The target was a galectin from Pulicidae (fleas), possibly a single domain of the protein: MSFFDIFQECCGKSGLPPDITQKPPMPAPPTNHFIGHVPRPLRHGDVVVIKGTVAEEPEKFSINLCCDHHYPPRDIAYHSKTIFGDDDHVVTNQKVGNEWQEQSEPHSNPFQPGSDFTVTIHLNEDGIVTYEGHSNYLHECQHSHDVADVKTVQVWHDVQRVRELTFRFAD

The starting binder was a nanobody (VHH), numbered sequentially along its chain: QVQLVESGGGLVQAGGSLRLSCAASGFSVSNYIMYWYRQAPGKEREWVAAIDDIFDTAEYADSVKGRFTISRDNAKNTVYLQMNSLKPEDTAVYYCYVKARSSYWGQGTQVTVSA

Predicted complex (target, then binder):
């Protein structure tokens, strides 16, 4: 059963400056930006389950175990970014002290545009193993953050909706 | 076909400014971390700046902090490097870079800073 109320974070809009200077516009946070709060400190052996639907014409989405309560997080224990296109792939990273760390080598993309998914993240003592359905598609052995520091699960960009966030506690 | 094309290099006096452009095709710059590197004669290629795709957070090598600014225009699919207060040691070929499933480099653009 889900312990979380699902809510979307509404971003404040920044106005574009009157333009003589060619700055790119600041991106607004996504309006379908999902944030779910972790109900108690996570431990090794715990599992995070996320059910959602990929957007119909996705460019990218990410699933994040964040050490911050709000968007944008300064610290991310586990960031997985799925990129769609001709040569689609998944990469992982961490964010430590507001700085991205070393991006992983590319992994195969198990997601389909417009399809439902079930992502299962196993917080094992020797690494984080992530499934889509029954298919293991990510295994990360290196963590900079203690899993107990994760405060929110956040899903960004081209996910049509998150239907469920569930925590399975080992004890 | 991923392609990166740099432009805007040239000869400039010390203390001057240049703006480099990197026009991308075959992918959207809005979905990737974009990088600038440079290679001076007789030296290894070195990282200069990066901008991430999620927060537009810019990072810089210590040697260029406060003088260079990386930016992105998603509508033009283009990344920029504004270089101010140029020094002779900034003389190099400047490269745009992206890591997707493969690594892609532009052809480079020469920047020469005269004393």
């Amino acid at each position: 059963m889900s312990f979380f109320d699902i809510f979307q974070e509404c971003c404040g809009k920044s106005g574009l400056p009157p333009d003589i200077t060619q700055k790119p516009p600041m991106p607004a946070p996504p309006t379908n930006h999902f944030i779910g709060h972790v109900p108690r400190p996570l431990r090794h052996g715990d599992v995070v389950v996320i059910k959602g639907t990929v957007a119909e014409e996705p460019e990218k989405f990410s699933i994040n175990l964040c050490c911050d309560h709000h968007y944008p997080p300064r610290d991310i224990a586990y960031h997985s970014k799925t990129i769609f296109g001709d040569d689609d792939h998944v990469v992982t990273n961490q964010k430590v002290g507001n700085e991205w760390q070393e991006q992983s080598e590319p992994h195969s993309n198990p997601f389909q545009p417009g399809s439902d998914f079930t992502v299962t993240i196993h917080l094992n003592e020797d690494g984080i193993v992530t499934y889509e359905g029954h298919s293991n598609y990510l295994h990360e052995c290196q963590h900079s953050h203690d899993v107990a520091d994760v405060k929110t699960v956040q899903v960004w960009h081209d996910v049509q909706r998150v239907r469920e966030l569930t925590f399975r506690f080992a004890d | 076909q991923v392609q990166l094309v740099e432009s805007g290099g040239g000869l400039v006096q010390a203390g001057g400014s240049l703006r480099l452009s990197c026009a991308a095709s075959g992918f959207s710059v809005s979905n990737y971390i974009m990088y600038w590197y440079r290679q001076a004669p007789g030296k290894e290629r070195e990282w200069v700046a990066a901008i991430d795709d999620i927060f537009d957070t810019a990072e810089y090598a210590d040697s260029v902090k406060g003088r260079f600014t990386i930016s992105r225009d998603n509508a033009k699919n283009t990344v920029y490097l504004q270089m101010n207060s140029l020094k002779p040691e900034d003389t190099a070929v400047y490269y745009c870079y992206v890591k997707a499933r493969s690594s892609y480099w532009g052809q480079g653009t020469q920047v020469t800073v005269s004393a």

All structures and binding effects described here are model predictions, and experiments might show something different.

The first step, D53→Q in CDR2, sharply decreased predicted affinity. The binder's D53 had formed salt bridges with the target's K60 and K81. Glutamine is polar but has no charge to offer these lysines, which may be why the variant could not be placed reliably on the target.

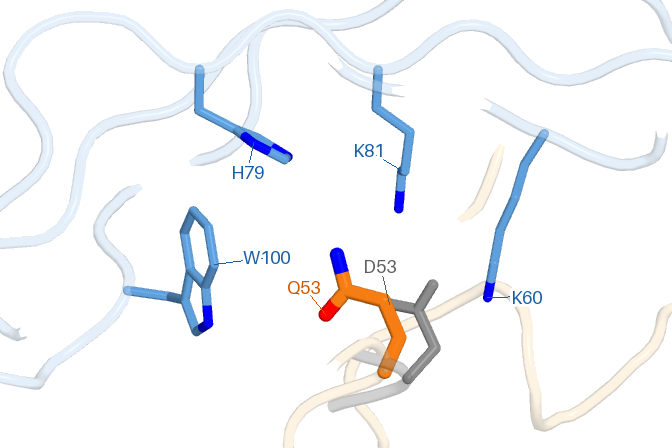
D53→Q beside target K60, H79, K81 and W100, with the old side chain in gray, the new one in orange and target residues in blue. The close-ups each come from a single predicted structure, whose polar contacts are dashed; a bond that most other predictions lack is treated as absent in the text.

With N31→Y in CDR1, predicted binding was much weaker. The asparagine had hydrogen-bonded to target E59, rested against K60 and made a backbone hydrogen bond to K81. No dependable binding mode emerged for the tyrosine variant, suggesting that the ring was too bulky for this polar site.

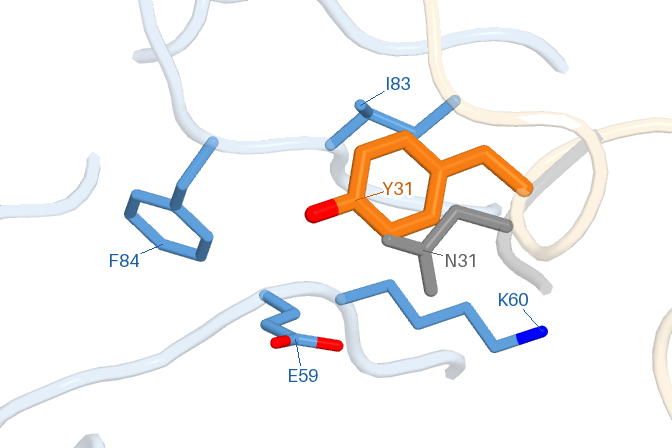
N31→Y with target E59, K60, I83 and F84.

Combining S30→N in CDR1 with F55→W in CDR2 left predicted affinity essentially unchanged. Binder position 30 kept its backbone hydrogen bond to target K60. The tryptophan retained the phenylalanine's contacts with target Y71, P72, K95, W100 and W156, reached P73 and hydrogen-bonded to Y71. The binder shifted, gaining contacts elsewhere but losing the bond from its N31 to target E59. The parent was retained.

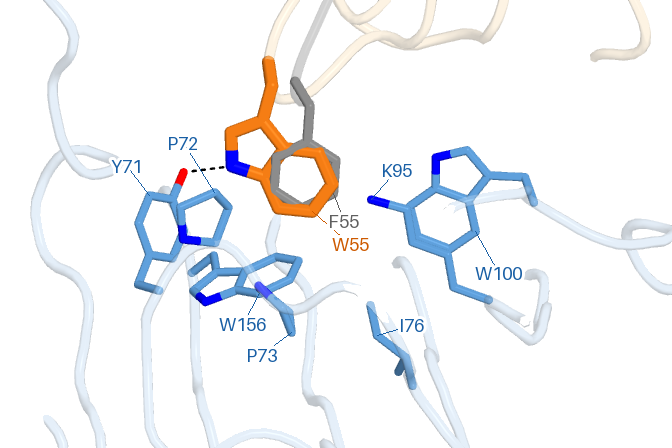
F55→W among target Y71, P72, P73, K95, W100 and W156.

The pair N31→G and F55→P came out far behind in the prediction, and its placement was uncertain. Glycine removed the amide that had bonded to target E59. Proline replaced the ring that had lain against target Y71, W100 and W156, and it also constrains the backbone. Either substitution could have been responsible.

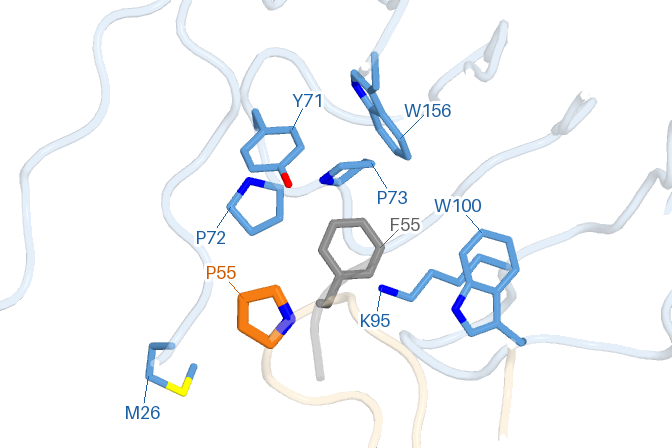
F55→P, overlaid on the parent's pose, with target Y71, P72, K95, W100 and W156.

R101→G in CDR3 was computed to be strongly unfavorable. The arginine had packed against target D87, formed a salt bridge with it and hydrogen-bonded to the backbone of D88. The variant had no well-defined position on the target, perhaps because glycine left this loop both unsupported and more flexible.

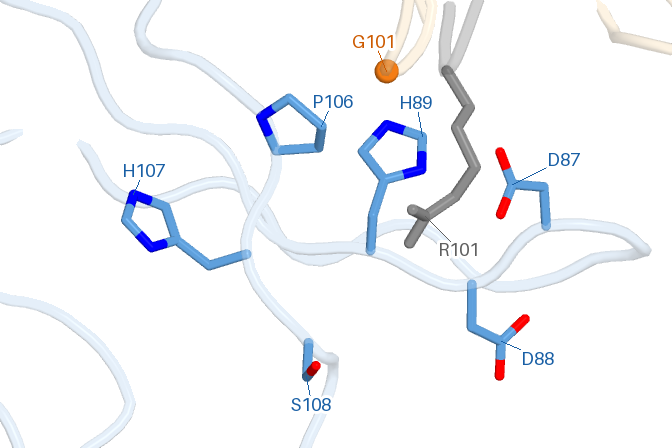
R101→G with target D87, D88, H89 and P106.

Computed binding went down steeply with D53→M, and again no trustworthy complex was obtained. Like glutamine, methionine cannot form salt bridges with target K60 and K81. The two results together pointed to a need for negative charge here.

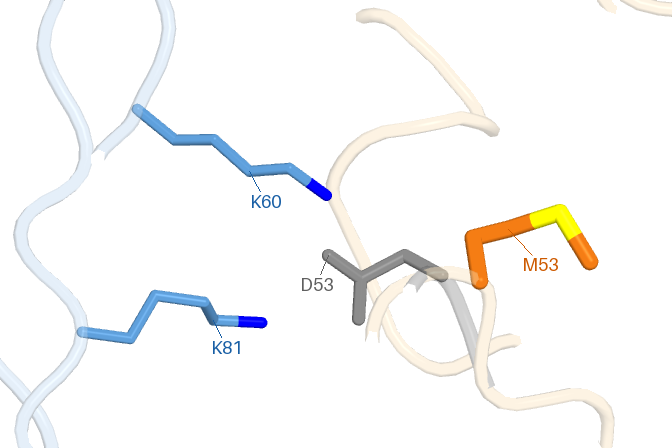
D53→M, overlaid on the parent's pose, with target K60 and K81.

S30→V weakened predicted binding. The backbone hydrogen bond to target K60 persisted, although the binder moved. The contacts did not explain the loss, but a branched, nonpolar side chain may suit this CDR1 position less well than serine.

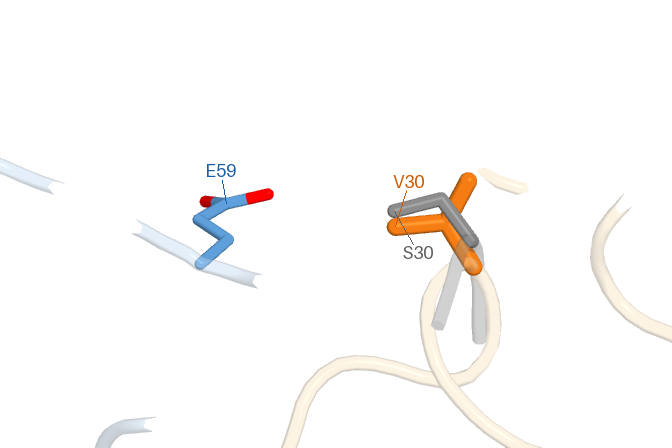
S30→V near target E59.

I54→W in CDR2 increased predicted affinity. Isoleucine had touched only target W156 and H157, whereas tryptophan also reached K60, F61, S62, H79 and K81. The broad indole ring probably filled space over these target strands that isoleucine had left open. As the binder settled into a new position, its I33 met target W100 and its R101 met P106. The gains apparently outweighed the loss of the binder's N31 bond to E59, its D53 salt bridge to K60 and its F55 contact with W100. This variant became the parent.

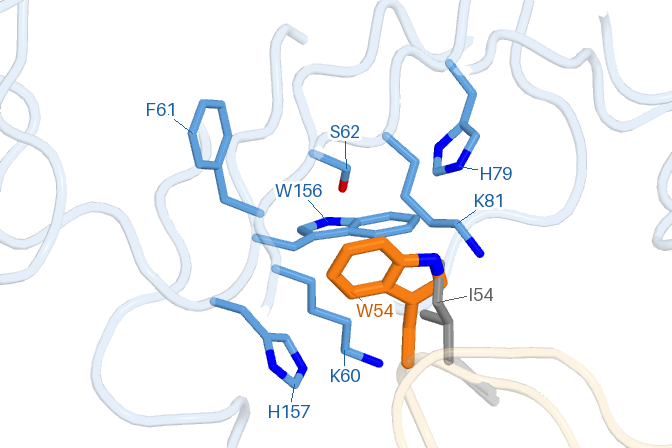
I54→W with target K60, F61, S62, H79, K81, W156 and H157.

F27→N in CDR1 came out behind this parent in the prediction. The phenylalanine had made no persistent contact with the target. The asparagine lay against target D87, and the binder's Y32 gained a hydrogen bond to the same residue, so the contacts gave no reason for the decline.

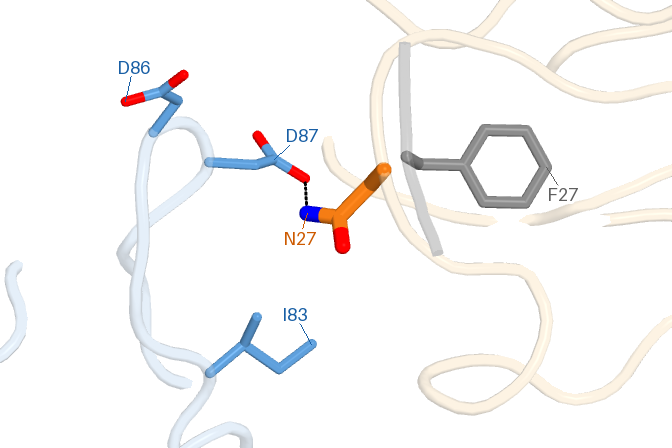
F27→N with target I83, D86 and D87.

N31→G, this time alone, produced a large decrease in predicted affinity. The backbone hydrogen bond to target K81 survived, but packing against K60 disappeared. The binder shifted, and a new hydrogen bond from its S30 to target E59 did not compensate. The asparagine side chain thus seemed to matter even in a parent where it was not bonded to E59.

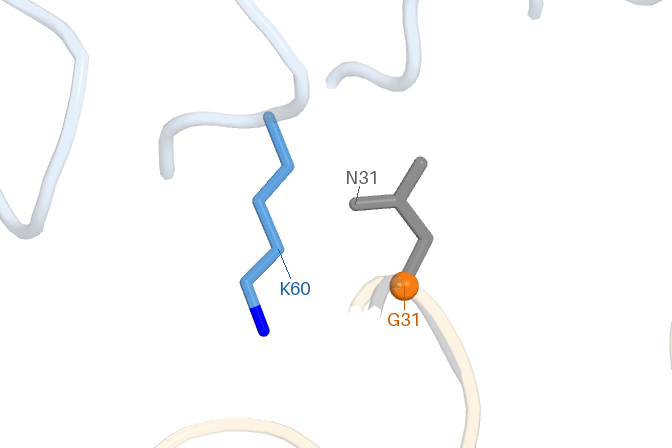
N31→G near target K60, with the parent overlaid on the variant's pose.

Predicted binding was far weaker when S28→T in CDR1 accompanied the reversion W54→I. The threonine only grazed target E59, where serine had made no lasting contact. Isoleucine touched target W100, W156 and H157 but gave up K60, F61, S62, H79 and K81, and restoring the binder's D53 salt bridge to K60 did not make up the difference. Given the earlier result for I54→W alone, removal of the tryptophan was the likelier cause.

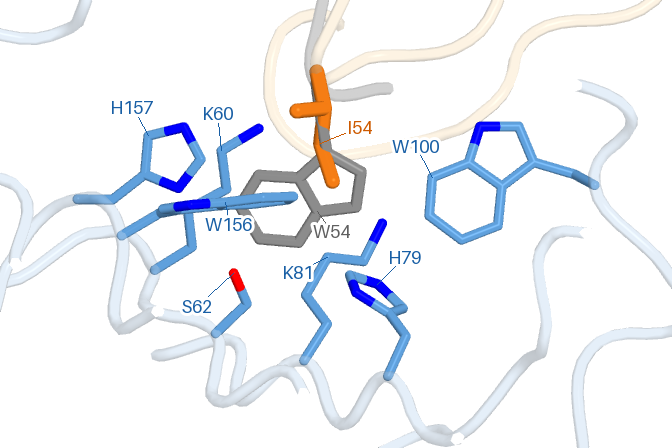
W54→I with target K60, S62, H79, K81, W100, W156 and H157.

On its own, S30→N made no appreciable difference to computed binding, and the parent stayed in place. Asparagine kept the backbone hydrogen bond to target K60 and appeared to be an acceptable polar substitute for serine.

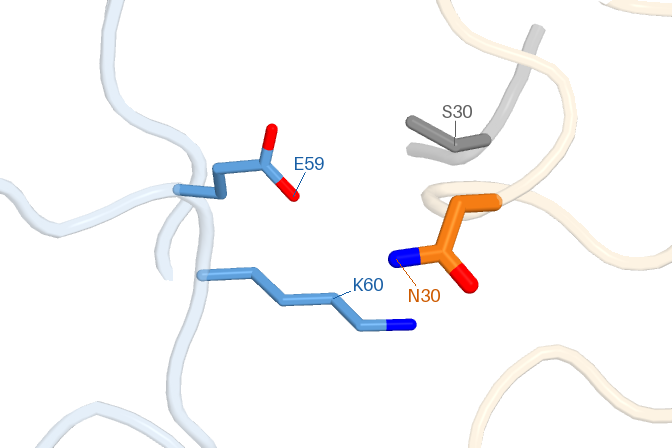
S30→N with target E59 and K60.

S30→A together with N31→D was computed to be unfavorable. Both binder positions kept their backbone hydrogen bonds, to target K60 and K81 respectively, and the aspartate still packed against K60. However, it put a negative charge near target E59. Repulsion was a plausible cause, though the loss of the serine hydroxyl may also have contributed.

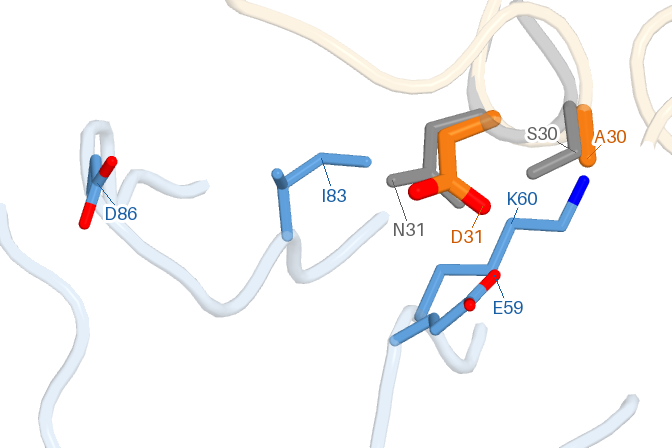
N31→D and S30→A with target E59, K60, I83 and D86.

Computed binding went up with E59→S in CDR2 and A100→T in CDR3. The binder's glutamate had only brushed target N98, and the serine made no sustained contact. Threonine kept alanine's backbone hydrogen bond to target Q103, while the binder's D53 regained its salt bridge to K60. Removing an acid that had sat near target E99 in the starting design may have helped, but neither substitution was tested alone. Both were carried forward.

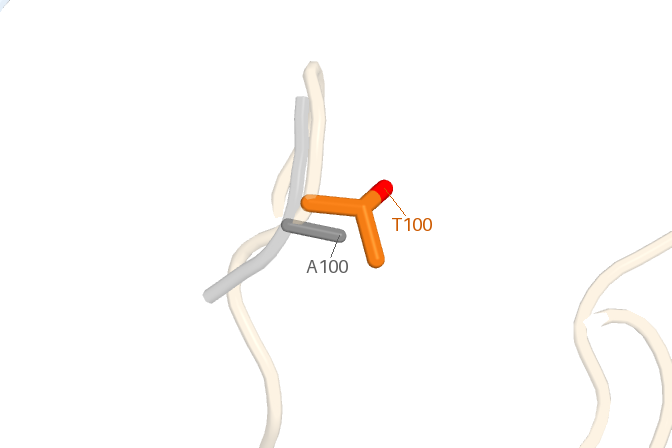
A100→T, with no target residue near enough to be drawn.

R101→I left predicted affinity about level with the parent and was not adopted. Isoleucine still packed against target D87 and P106. It lost the D87 salt bridge, the hydrogen bond to D88 and the contact with H89, and the binder's T100 no longer bonded to Q103. Set beside the glycine result, this suggested that side-chain bulk mattered more here than charge.

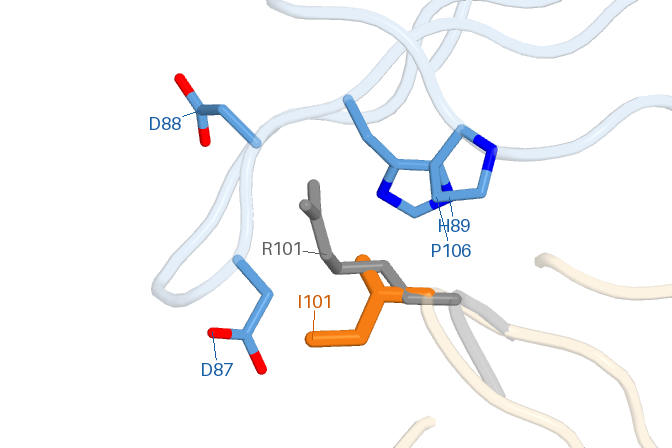
R101→I with target D87, D88, H89 and P106.

The combination of D53→S and K99→M, the latter in CDR3, greatly decreased predicted affinity. Serine lost the salt bridges to target K60 and K81 and the backbone bond to K60, making only slight contact. Methionine packed against target Q103, where lysine had lightly touched Q103, S104 and E105. New hydrogen bonds from the binder's N31 and W54 did not offset the changes. The result matched the other replacements of D53, although a contribution from K99→M could not be excluded.

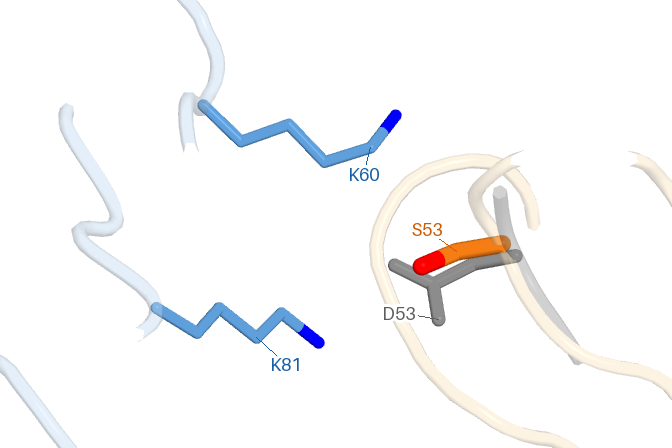
D53→S with target K60 and K81.

With S30→M, predicted binding was weaker. The backbone bond to target K60 remained, but the binder shifted, and its D53 lost the K60 salt bridge while its F55 left target H33. As with valine, a nonpolar side chain seemed to disturb the seating of the loops.

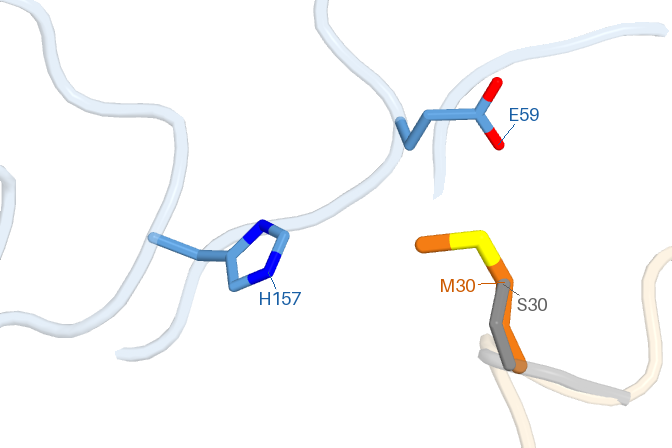
S30→M with target E59 and H157.

F27→N, repeated on the parent that now carried S59 and T100, came out ahead in the prediction and was kept. Neither residue at position 27 held a stable contact with the target. Instead, the binder's N31 gained hydrogen bonds to target E59 and K60, while its S30 lost the backbone bond to K60. The effect was probably indirect, through the shape of CDR1, and the opposite result on the earlier parent indicated that it depended on the surrounding sequence.

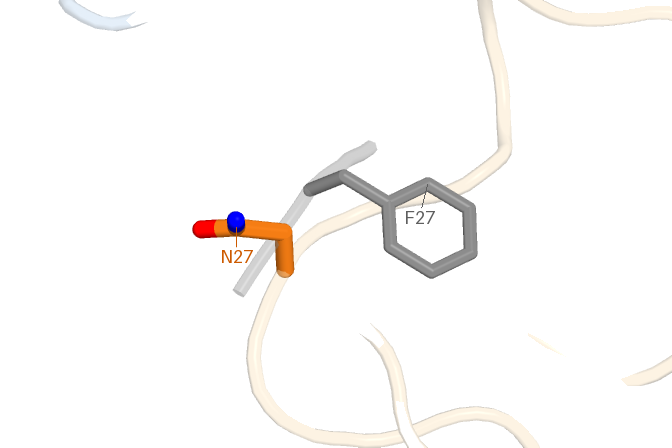
F27→N, with no target residue within drawing range.

The best design carried F27→N, I54→W, E59→S and A100→T. Its interface was modelled with confidence, and its predicted binding was much stronger than that of the starting design: QVQLVESGGGLVQAGGSLRLSCAASGNSVSNYIMYWYRQAPGKEREWVAAIDDWFDTASYADSVKGRFTISRDNAKNTVYLQMNSLKPEDTAVYYCYVKTRSSYWGQGTQVTVSA

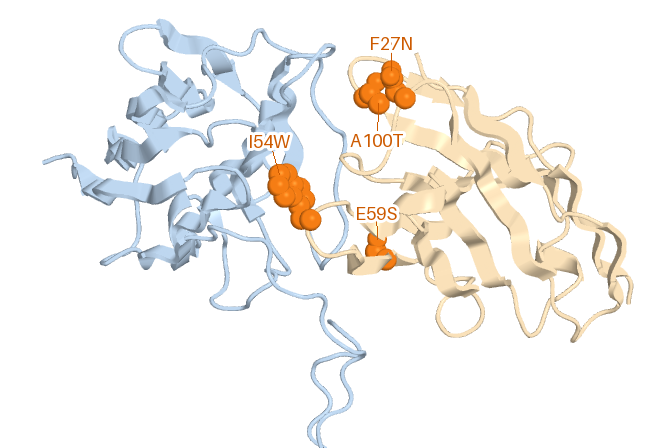
The final complex, with the target in pale blue, the binder in pale orange and the side chains that differ from the start as orange spheres.

Overall, the predictions favored an interface centered on CDR2. Binder position 53 called for aspartate facing target K60 and K81, and position 54 for a large aromatic side chain spanning the surface from K60 and H79 to W156 and H157. At position 55, phenylalanine packed against target Y71, P72 and W156, and tryptophan appeared to be tolerated. The binder's I33 and D52 engaged target W100 alongside them.

In CDR1, the predictions favored asparagine at position 31, next to target E59 and K60, and a small polar residue at position 30. In CDR3, position 101 needed a side chain able to pack against target D87 and P106, with arginine and isoleucine performing similarly. Asparagine at position 27 helped only in the design that also carried S59 and T100, and that pair was supported only in combination. The changes to avoid were neutralizing binder position 53, shrinking position 54, placing glycine at 31 or 101, placing tyrosine or probably an acid at 31, and making position 30 hydrophobic.